# Fitting a minibinder to a molybdate transport regulator

The surface this binder covers is a patch of helices bordered by a strand and loops. It offers aromatic rings to lean against, positively charged arginine, and serine and threonine hydroxyls that can form hydrogen bonds. It belongs to a molybdate transport system regulatory protein from Alphaproteobacteria.

The target sequence: MLKIKIQIYCGDEIAMGPGKADLLDAIVSEGSISGAGRKLGMSYRRCWLLVDVMNRCWDMPLVATSSEGARLTERGAEILRDYRDLQEKVCTAGAQGGRALEQYVRAQPLAARAQS

The starting design, a 76-residue minibinder: MTKEEKIVKKQIRIKRKLIKRLKKAVKEKDAEEFDKLMDEYYEALLKVSGKKEKFKKELLEIEYSAYLVMKERYSQ

Backbone model:
Amino acid sequence: MLKIKIQIYCGDEIAMGPGKADLLDAIVSEGSISGAGRKLGMSYRRCWLLVDVMNRCWDMPLVATSSEGARLTERGAEILRDYRDLQEKVCTAGAQGGRALEQYVRAQPLAARAQS
Amino acid sequence: MTKEEKIVKKQIRIKRKLIKRLKKAVKEKDAEEFDKLMDEYYEALLKVSGKKEKFKKELLEIEYSAYLVMKERYSQ
């Protein structure tokens, strides 16, 4: 099965990718960074660092945090929507273009050797 | 107070204590202690199941305190 991961870079940092987009979705549904982390099985530290990277990579912050919780900014929602639209287009094109490669792929890998 | 409310109040006290210790570790630049305390904080987050409307404001205030501690820790 073909899986495509789209990463957008800001210099050497990954400004957006599948995990970061999933985190933004989880912040919308859970209302806090901690709640998003619990939903995704991610540590608070990791979630915090991902939010921090995103908030430094784009022309405006994507996540706003206060004593009332965490939410997406207007720009954060726009970027998430546009990323998901891009992801859908690429996956549709990749499914069509990848069929030739899938004919060569095993259903299961061969057993690994303990040595060599 | 219900059994569930007592559990949530205990977790609030544990998290507040951990936040104070995290702030001290940042101030003292004790990276090893900070990492240990963050592991304890993560474990405390895993013990809270579901949302409790009665304590929502307190839990969100604790969350914001954790956010600020992280910001201080990773600011140079």
């Amino acid at each position: 099965m073909l899986k495509i991961k789209i990463q957008i870079y800001c210099g050497d940092e990954i400004a957006m990718g599948p995990g970061k987009a999933d985190l933004l979705d989880a912040i919308v549904s859970e209302g806090s960074i901690s709640g998003a982390g619990r939903k995704l099985g991610m540590s608070y530290r990791r979630c915090w660092l991902l939010v921090d990277v995103m908030n430094r990579c784009w022309d405006m912050p994507l996540v706003a945090t206060s004593s009332e919780g965490a939410r997406l900014t207007e720009r954060g929602a726009e970027i998430l929507r546009d990323y998901r639209d891009l992801q859908e287009k690429v996956c549709t094109a990749g499914a069509q273009g990848g069929r030739a490669l899938e004919q060569y792929v095993r259903a299961q890998p061969l057993a690994a050797r303990a040595q060599s | 107070m219900t059994k569930e409310e007592k559990i949530v109040k205990k977790q609030i006290r544990i998290k507040r204590k951990l936040i104070k210790r995290l702030k001290k570790a940042v101030k003292e630049k004790d990276a090893e202690e900070f990492d240990k305390l963050m592991d304890e904080y993560y474990e405390a987050l895993l013990k809270v199941s579901g949302k409790k409307e009665k304590f929502k404001k307190e839990l969100l205030e604790i969350e914001y305190s954790a956010y600020l501690v992280m910001k201080e820790r990773y600011s140079q």

The binder meets the target with its second and third helices. Each round makes one or two swaps in the best design so far, the incumbent. All the structures are computer models, and every effect on binding is predicted from them rather than measured.

## Contacts around the target's aromatic patch

What happens when the binder takes K51R and Y67M together? The pair underperforms badly in silico. Binder K51 sits in a loop without a steady partner, whereas Y67, on helix 3, nestles against target I33, W48 and T65. The variant cannot be placed reliably. Losing the ring is the likelier cause, though the swaps are not separated.

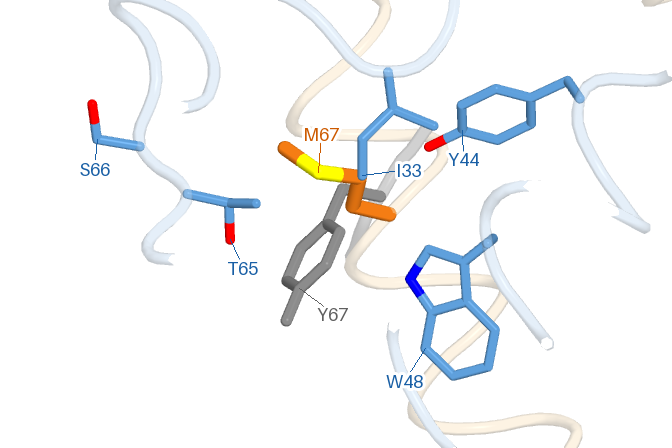
Binder Y67M near target I33, Y44, W48 and T65, with the old side chain gray, the new one orange and target residues blue. Dashes in these pictures mark polar contacts in a single prediction; a bond that most other predictions lack is treated as absent in the text.

How does Y42S fare on helix 2? It is predicted to improve binding greatly and becomes the incumbent. The tyrosine lay against target M42 and S43, while serine only grazes target S43, Y44 and R45. Binder L45 gains a backbone hydrogen bond with target R38, although binder K71 leaves target W48. Removing bulk may let the helix settle more comfortably.

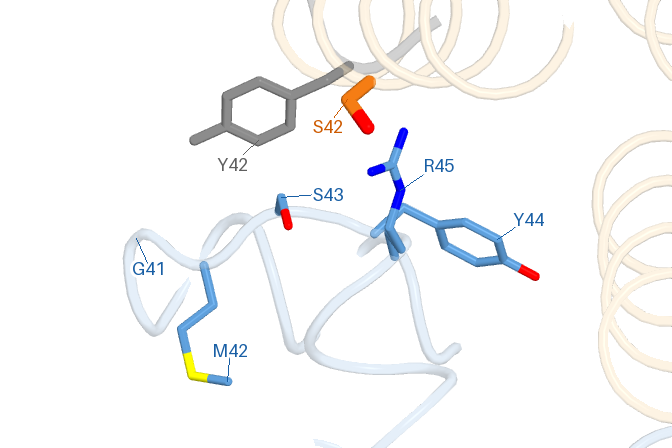
Binder Y42S beside target M42, S43, Y44 and R45.

## Helix 3 and the target's strand

What do Y64H and L68G do on helix 3? Together they outperform the incumbent in silico, and both are kept. Histidine preserves the tyrosine's contacts with target T65, S66 and S67 and adds a hydrogen bond to T65. Binder position 68 has no steady partner before or after. The pose shifts, bringing binder F34 against target Y44. A small polar ring plausibly suits this hydroxyl-rich stretch, but neither swap can claim sole credit.

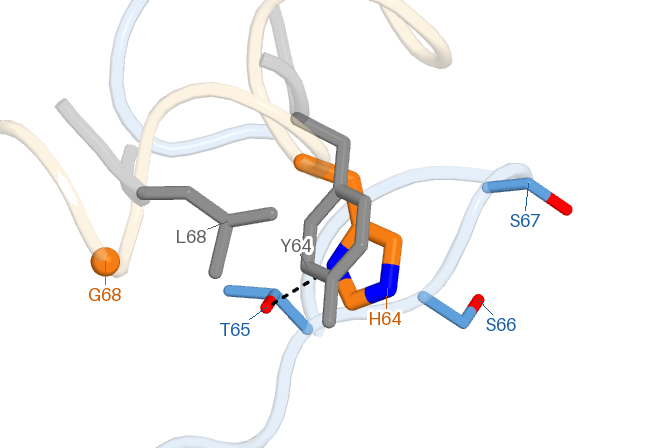
Binder Y64H and L68G, with target T65, S66 and S67.

And Y67H, one turn along? This swap is predicted to impair binding severely. Tyrosine spans target W48 and T65, whereas histidine touches and hydrogen-bonds to W48 alone. Binder H64 also loses its hold on target T65. The longer aromatic side chain seems needed to bridge the two, which also fits the methionine result.

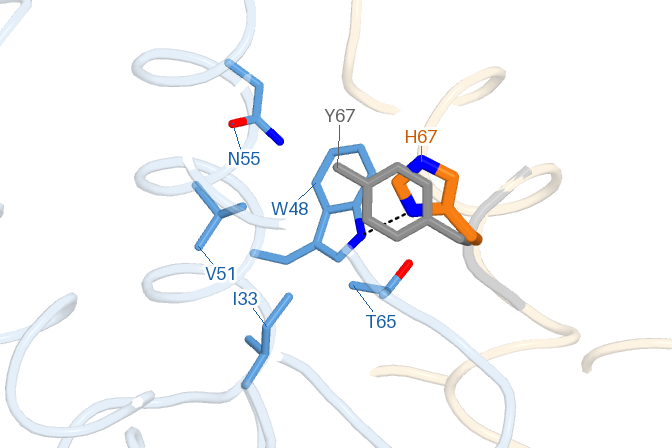
Binder Y67H among target I33, W48, V51, N55 and T65.

What comes of pairing M38L with H64F? The variant underperforms in silico. On helix 2, leucine touches target R45 where methionine touched Y44. Phenylalanine stays against target T65, S66 and S67 but cannot make histidine's hydrogen bond. The pose also moves, so blame is hard to divide.

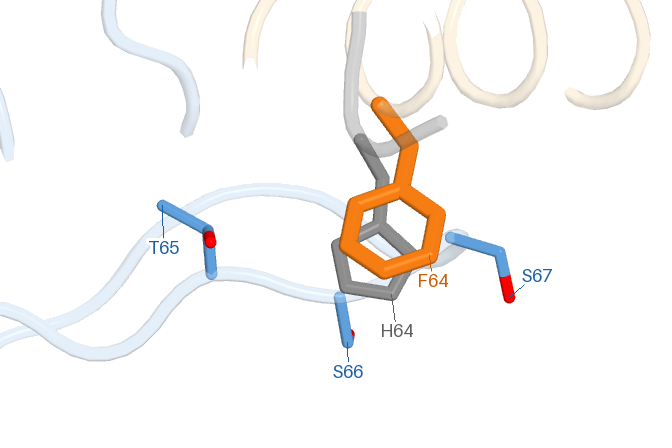
Binder H64F alongside target T65, S66 and S67.

## Around the target's arginines

How does the interface respond to L59Q? Predicted binding is sharply impaired. This helix 3 leucine only brushes target R38. Glutamine hydrogen-bonds to target S34, but binder L45 loses its packing against target R38. A new hydrogen bond may not repay the disturbance around it.

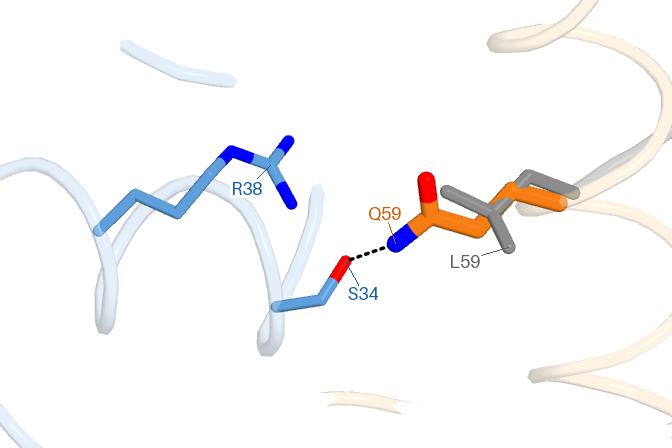
Binder L59Q near target S34 and R38.

What about D35Y on helix 2? It underperforms by a wide margin in silico. Aspartate forms a salt bridge with target R45, which tyrosine trades for contact with target Y44, R45 and W48. Binder E32 picks up a bridge to that arginine, apparently without making up for the lost charge or added bulk.

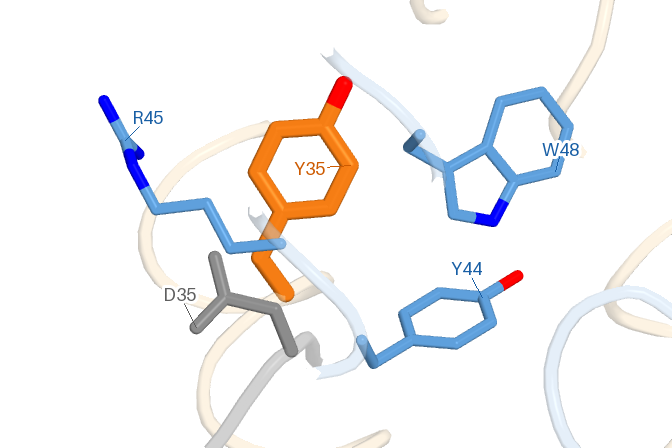
Binder D35Y with target Y44, R45 and W48.

Does E32Y, a turn earlier, make a difference? Predicted binding is essentially unchanged, and the incumbent stays. Glutamate only skims target R45 and tyrosine finds no lasting partner, suggesting that this position lies at the fringe of the interface.

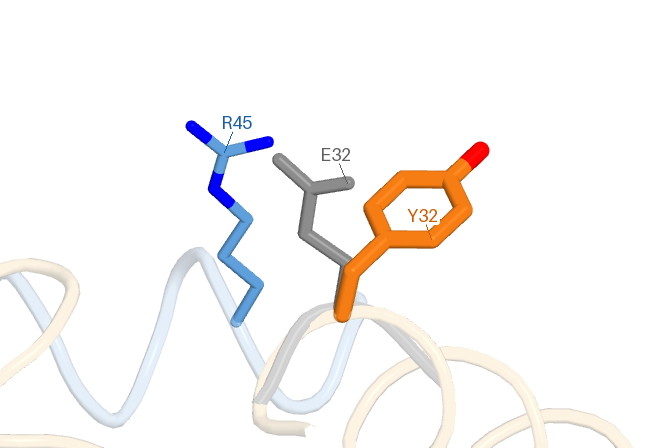
Binder E32Y and target R45.

## Between the strand, loops and helices

What does H64F do alone? It underperforms heavily in silico. The ring still lies along target T65, S66 and S67, but the hydrogen bond to T65 disappears, and binder S42 and L45 lose contacts with target R38. Histidine's polarity therefore appears valuable. The milder loss alongside M38L hints that the leucine, or the accompanying shift in pose, cushions this swap.

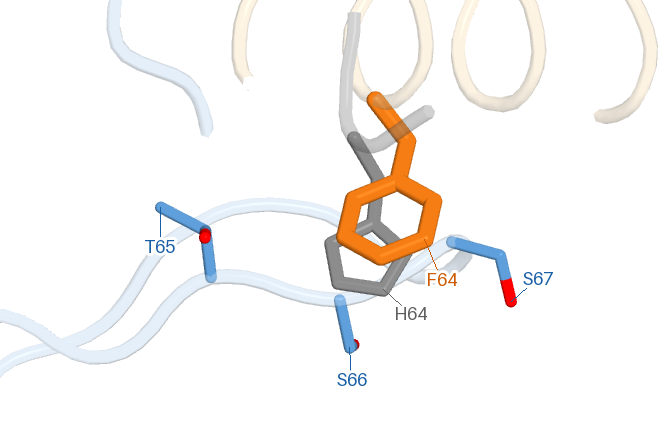
Binder H64F facing target T65, S66 and S67.

Where do S42Y and L60R lead? They are predicted to impair binding. In the incumbent's pose, binder S42 hydrogen-bonds to target R38. Tyrosine gives up that bond and rests against target S34, G35 and R38. On helix 3, arginine retains leucine's contacts with target E68 and G69 and reaches G31 and the backbone of E30. Restored bulk at binder position 42 is a reasonable suspect, but L60R is never tested alone.

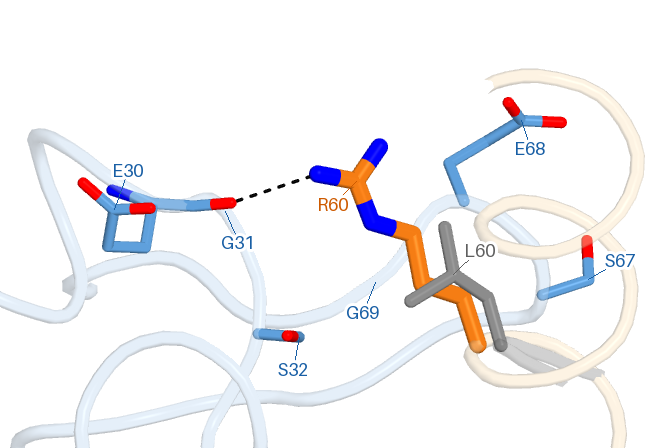
Binder L60R near target E30, G31, E68 and G69.

How does D35W compare with the incumbent? It falls far behind in silico. Tryptophan spreads across target Y44, R45, W48 and L49 but forfeits aspartate's salt bridge, and binder E63 loses its bond to the backbone of target I33. As with tyrosine, broader contact seems a poor substitute for a compact, well-placed charge.

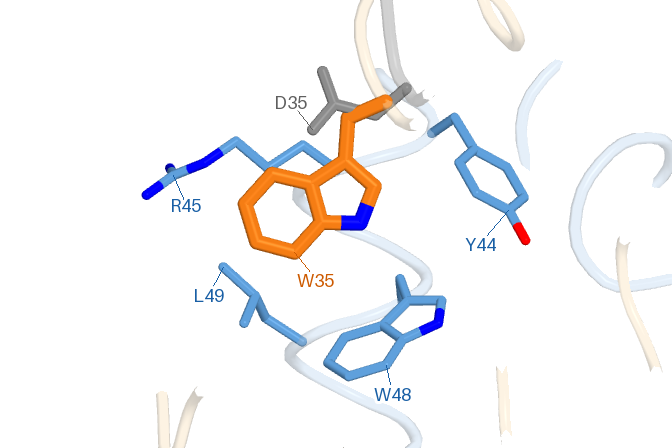
Binder D35W against target Y44, R45, W48 and L49.

## The target's backbone at I33 and S34

What follows from E63P on helix 3? The swap is predicted to impair binding drastically. Glutamate hydrogen-bonds to the backbone of target I33 and S34, and to the S34 side chain. Proline cannot reproduce those bonds and tends to distort helices. Either effect could explain why the variant has no dependable modelled placement.

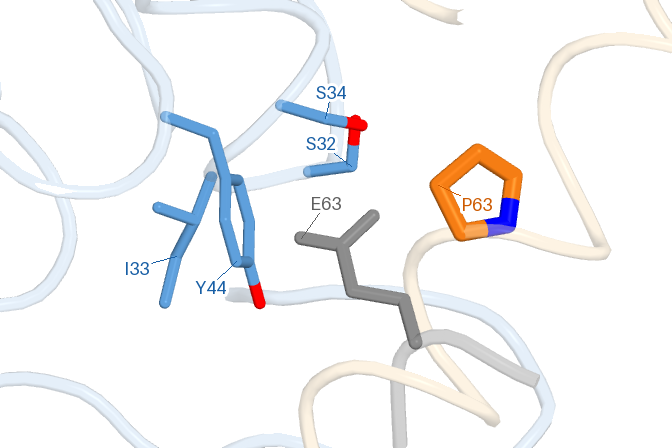
Binder E63P, laid onto the earlier design's pose, by target S32, I33, S34 and Y44.

What if L59M accompanies E63Q? The pair roughly ties in silico and is not adopted. Methionine gives up leucine's faint touch on target R38. Glutamine keeps a hydrogen bond to target S34 and contact with Y44, but loses the backbone bonds. In this pairing at least, a negative charge seems dispensable.

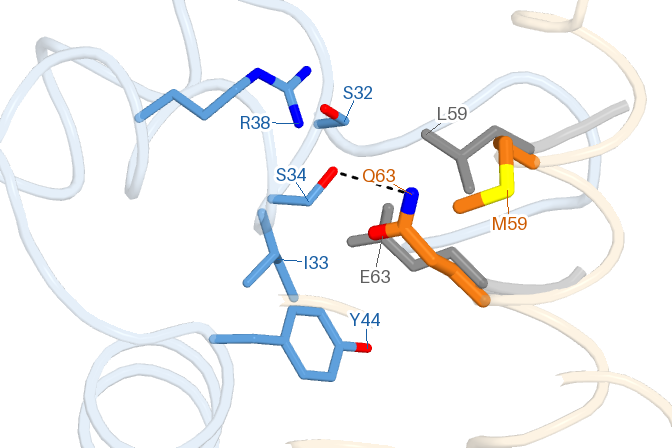
Binder E63Q and L59M with target I33, S34, R38 and Y44.

And L59F with E63D? This combination underperforms in silico. Phenylalanine has no steady partner, while aspartate keeps glutamate's hydrogen bonds but no longer touches target Y44. The pose shifts, and binder F34 and M38 also leave that ring. The shorter acid may pull the binder out of position, although phenylalanine could contribute.

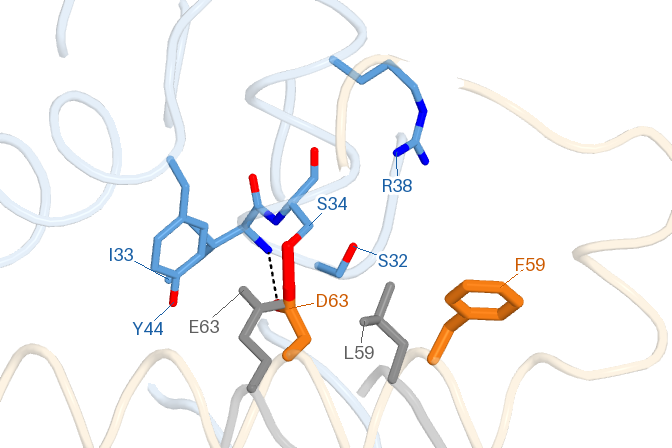
Binder E63D and L59F around target I33, S34, R38 and Y44.

## Target W48 and its neighbours

What is the effect of K71Y plus S75V? Computed binding holds about level, so the incumbent remains. Binder K71, on helix 3, touches target W48 and forms a salt bridge with D52. In the following loop, binder S75 hydrogen-bonds to target D52 and R56. Both replacements simply lean on target W48, perhaps exchanging polar contacts for packing of similar worth.

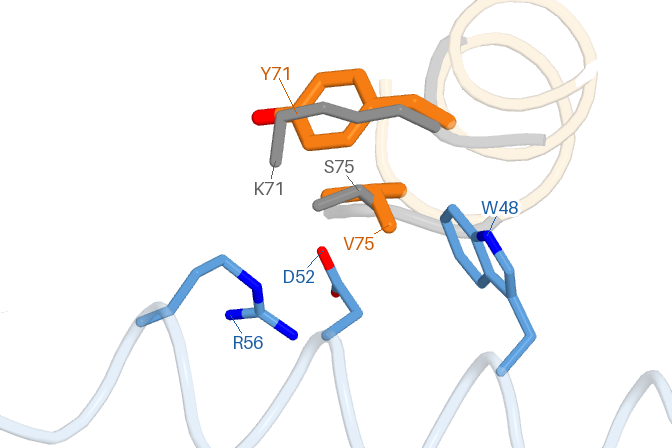
Binder S75V and K71Y near target W48, D52 and R56.

How does Y74F play out? It neither outperforms nor underperforms appreciably in silico, and is not kept. This helix 3 tyrosine hydrogen-bonds to target R45 and lies against R45, W48 and L49. Phenylalanine touches only the arginine, while binder D35 gains a bond to that residue's backbone, possibly compensating.

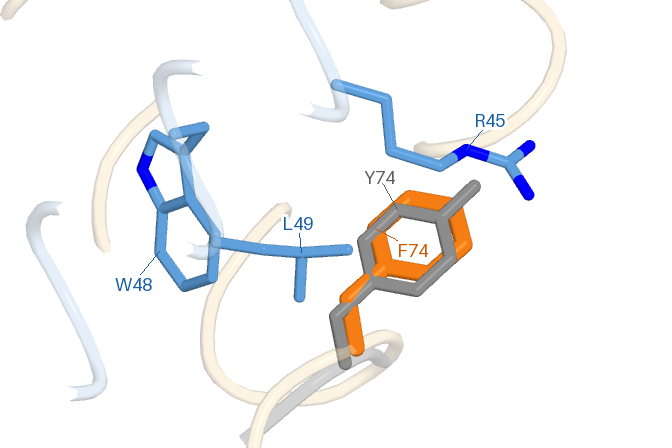
Binder Y74F beside target R45, W48 and L49.

What do M70W and K71W bring to helix 3? They are predicted to impair binding greatly. Binder M70 fits against target Y44 and W48, and binder K71 reaches target W48 and D52. With two tryptophans, no trustworthy arrangement emerges. Crowding is plausible, but there are no new contacts to confirm it.

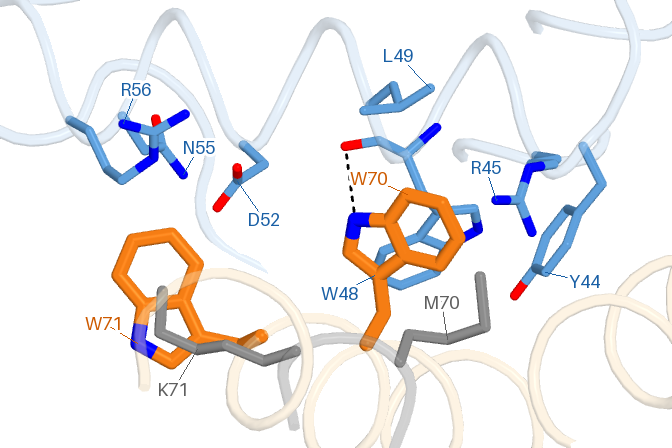
Binder M70W and K71W amid target Y44, R45, W48 and D52.

How do M38Y and S75H fare together? They underperform markedly in silico. Tyrosine keeps methionine's contact with target Y44, and histidine keeps serine's bond to target D52 but not R56. Binder K71 loses its salt bridge, and binder S42 its packing against target R38. These modest changes do not clearly explain so large a drop.

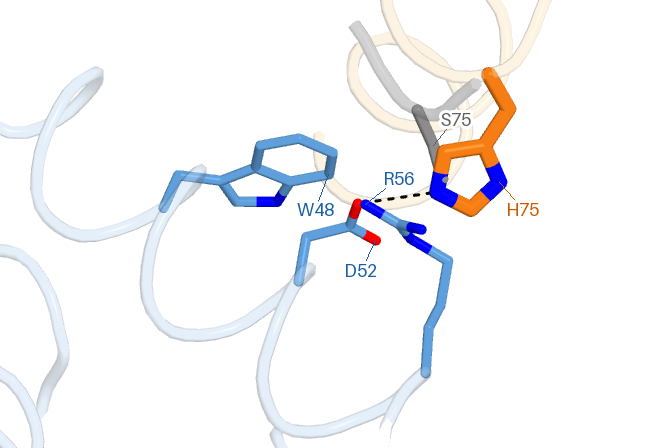
Binder S75H with target W48, D52 and R56.

What results from E63I with M70F? Predicted binding is severely impaired. Isoleucine cannot make glutamate's hydrogen bonds to target I33 and S34, and phenylalanine replaces a flexible chain beside target Y44 and W48 with a rigid ring. The binder's placement becomes uncertain, and either swap could be responsible.

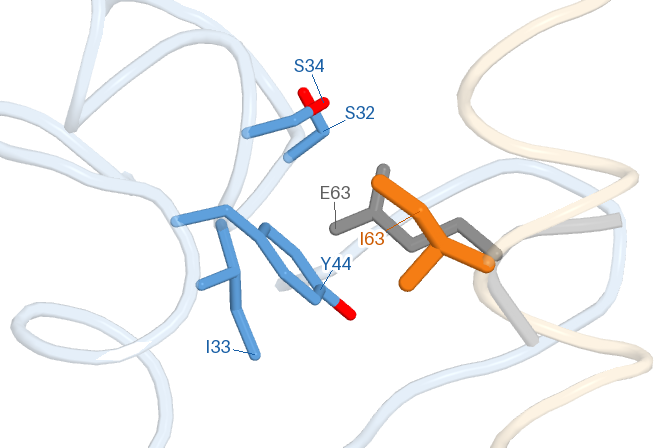
Binder E63I, laid onto the earlier design's pose, near target S32, I33, S34 and Y44.

## The interface as a whole

The best design carries Y42S, Y64H and L68G. It far outperforms the start in silico, with a confidently modelled interface.

Its sequence: MTKEEKIVKKQIRIKRKLIKRLKKAVKEKDAEEFDKLMDEYSEALLKVSGKKEKFKKELLEIEHSAYGVMKERYSQ

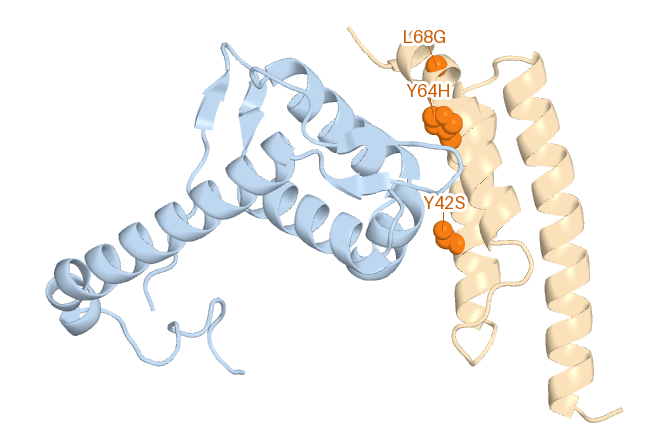
The whole final complex, with the target pale blue, the binder pale orange and side chains that differ from the start as orange spheres.

On binder helix 2, the predictions favor compact polar residues facing the arginines: aspartate at 35 for target R45 and serine at 42 for target R38. Nearby, the binder's hydrophobic F34 and M38 cover target Y44.

On helix 3, they favor a long hydrogen-bonding side chain at 63 for target S34, either glutamate or, alongside L59M, glutamine. Histidine at 64 suits target T65, and tyrosine at 67 spans target T65 and W48. Methionine at 70 fits against target Y44 and W48, though its replacements are tested only in pairs. Binder positions 32 and 74 look more forgiving, as do 71 and 75 when changed together to tyrosine and valine.

The predictions argue against large rings at binder positions 35 and 42, glutamine at 59, proline at 63, phenylalanine at 64 and a smaller side chain at 67. Added bulk at 70 also looks risky. On this surface, they favor side chains of the right length and polarity over those that merely touch more of the target.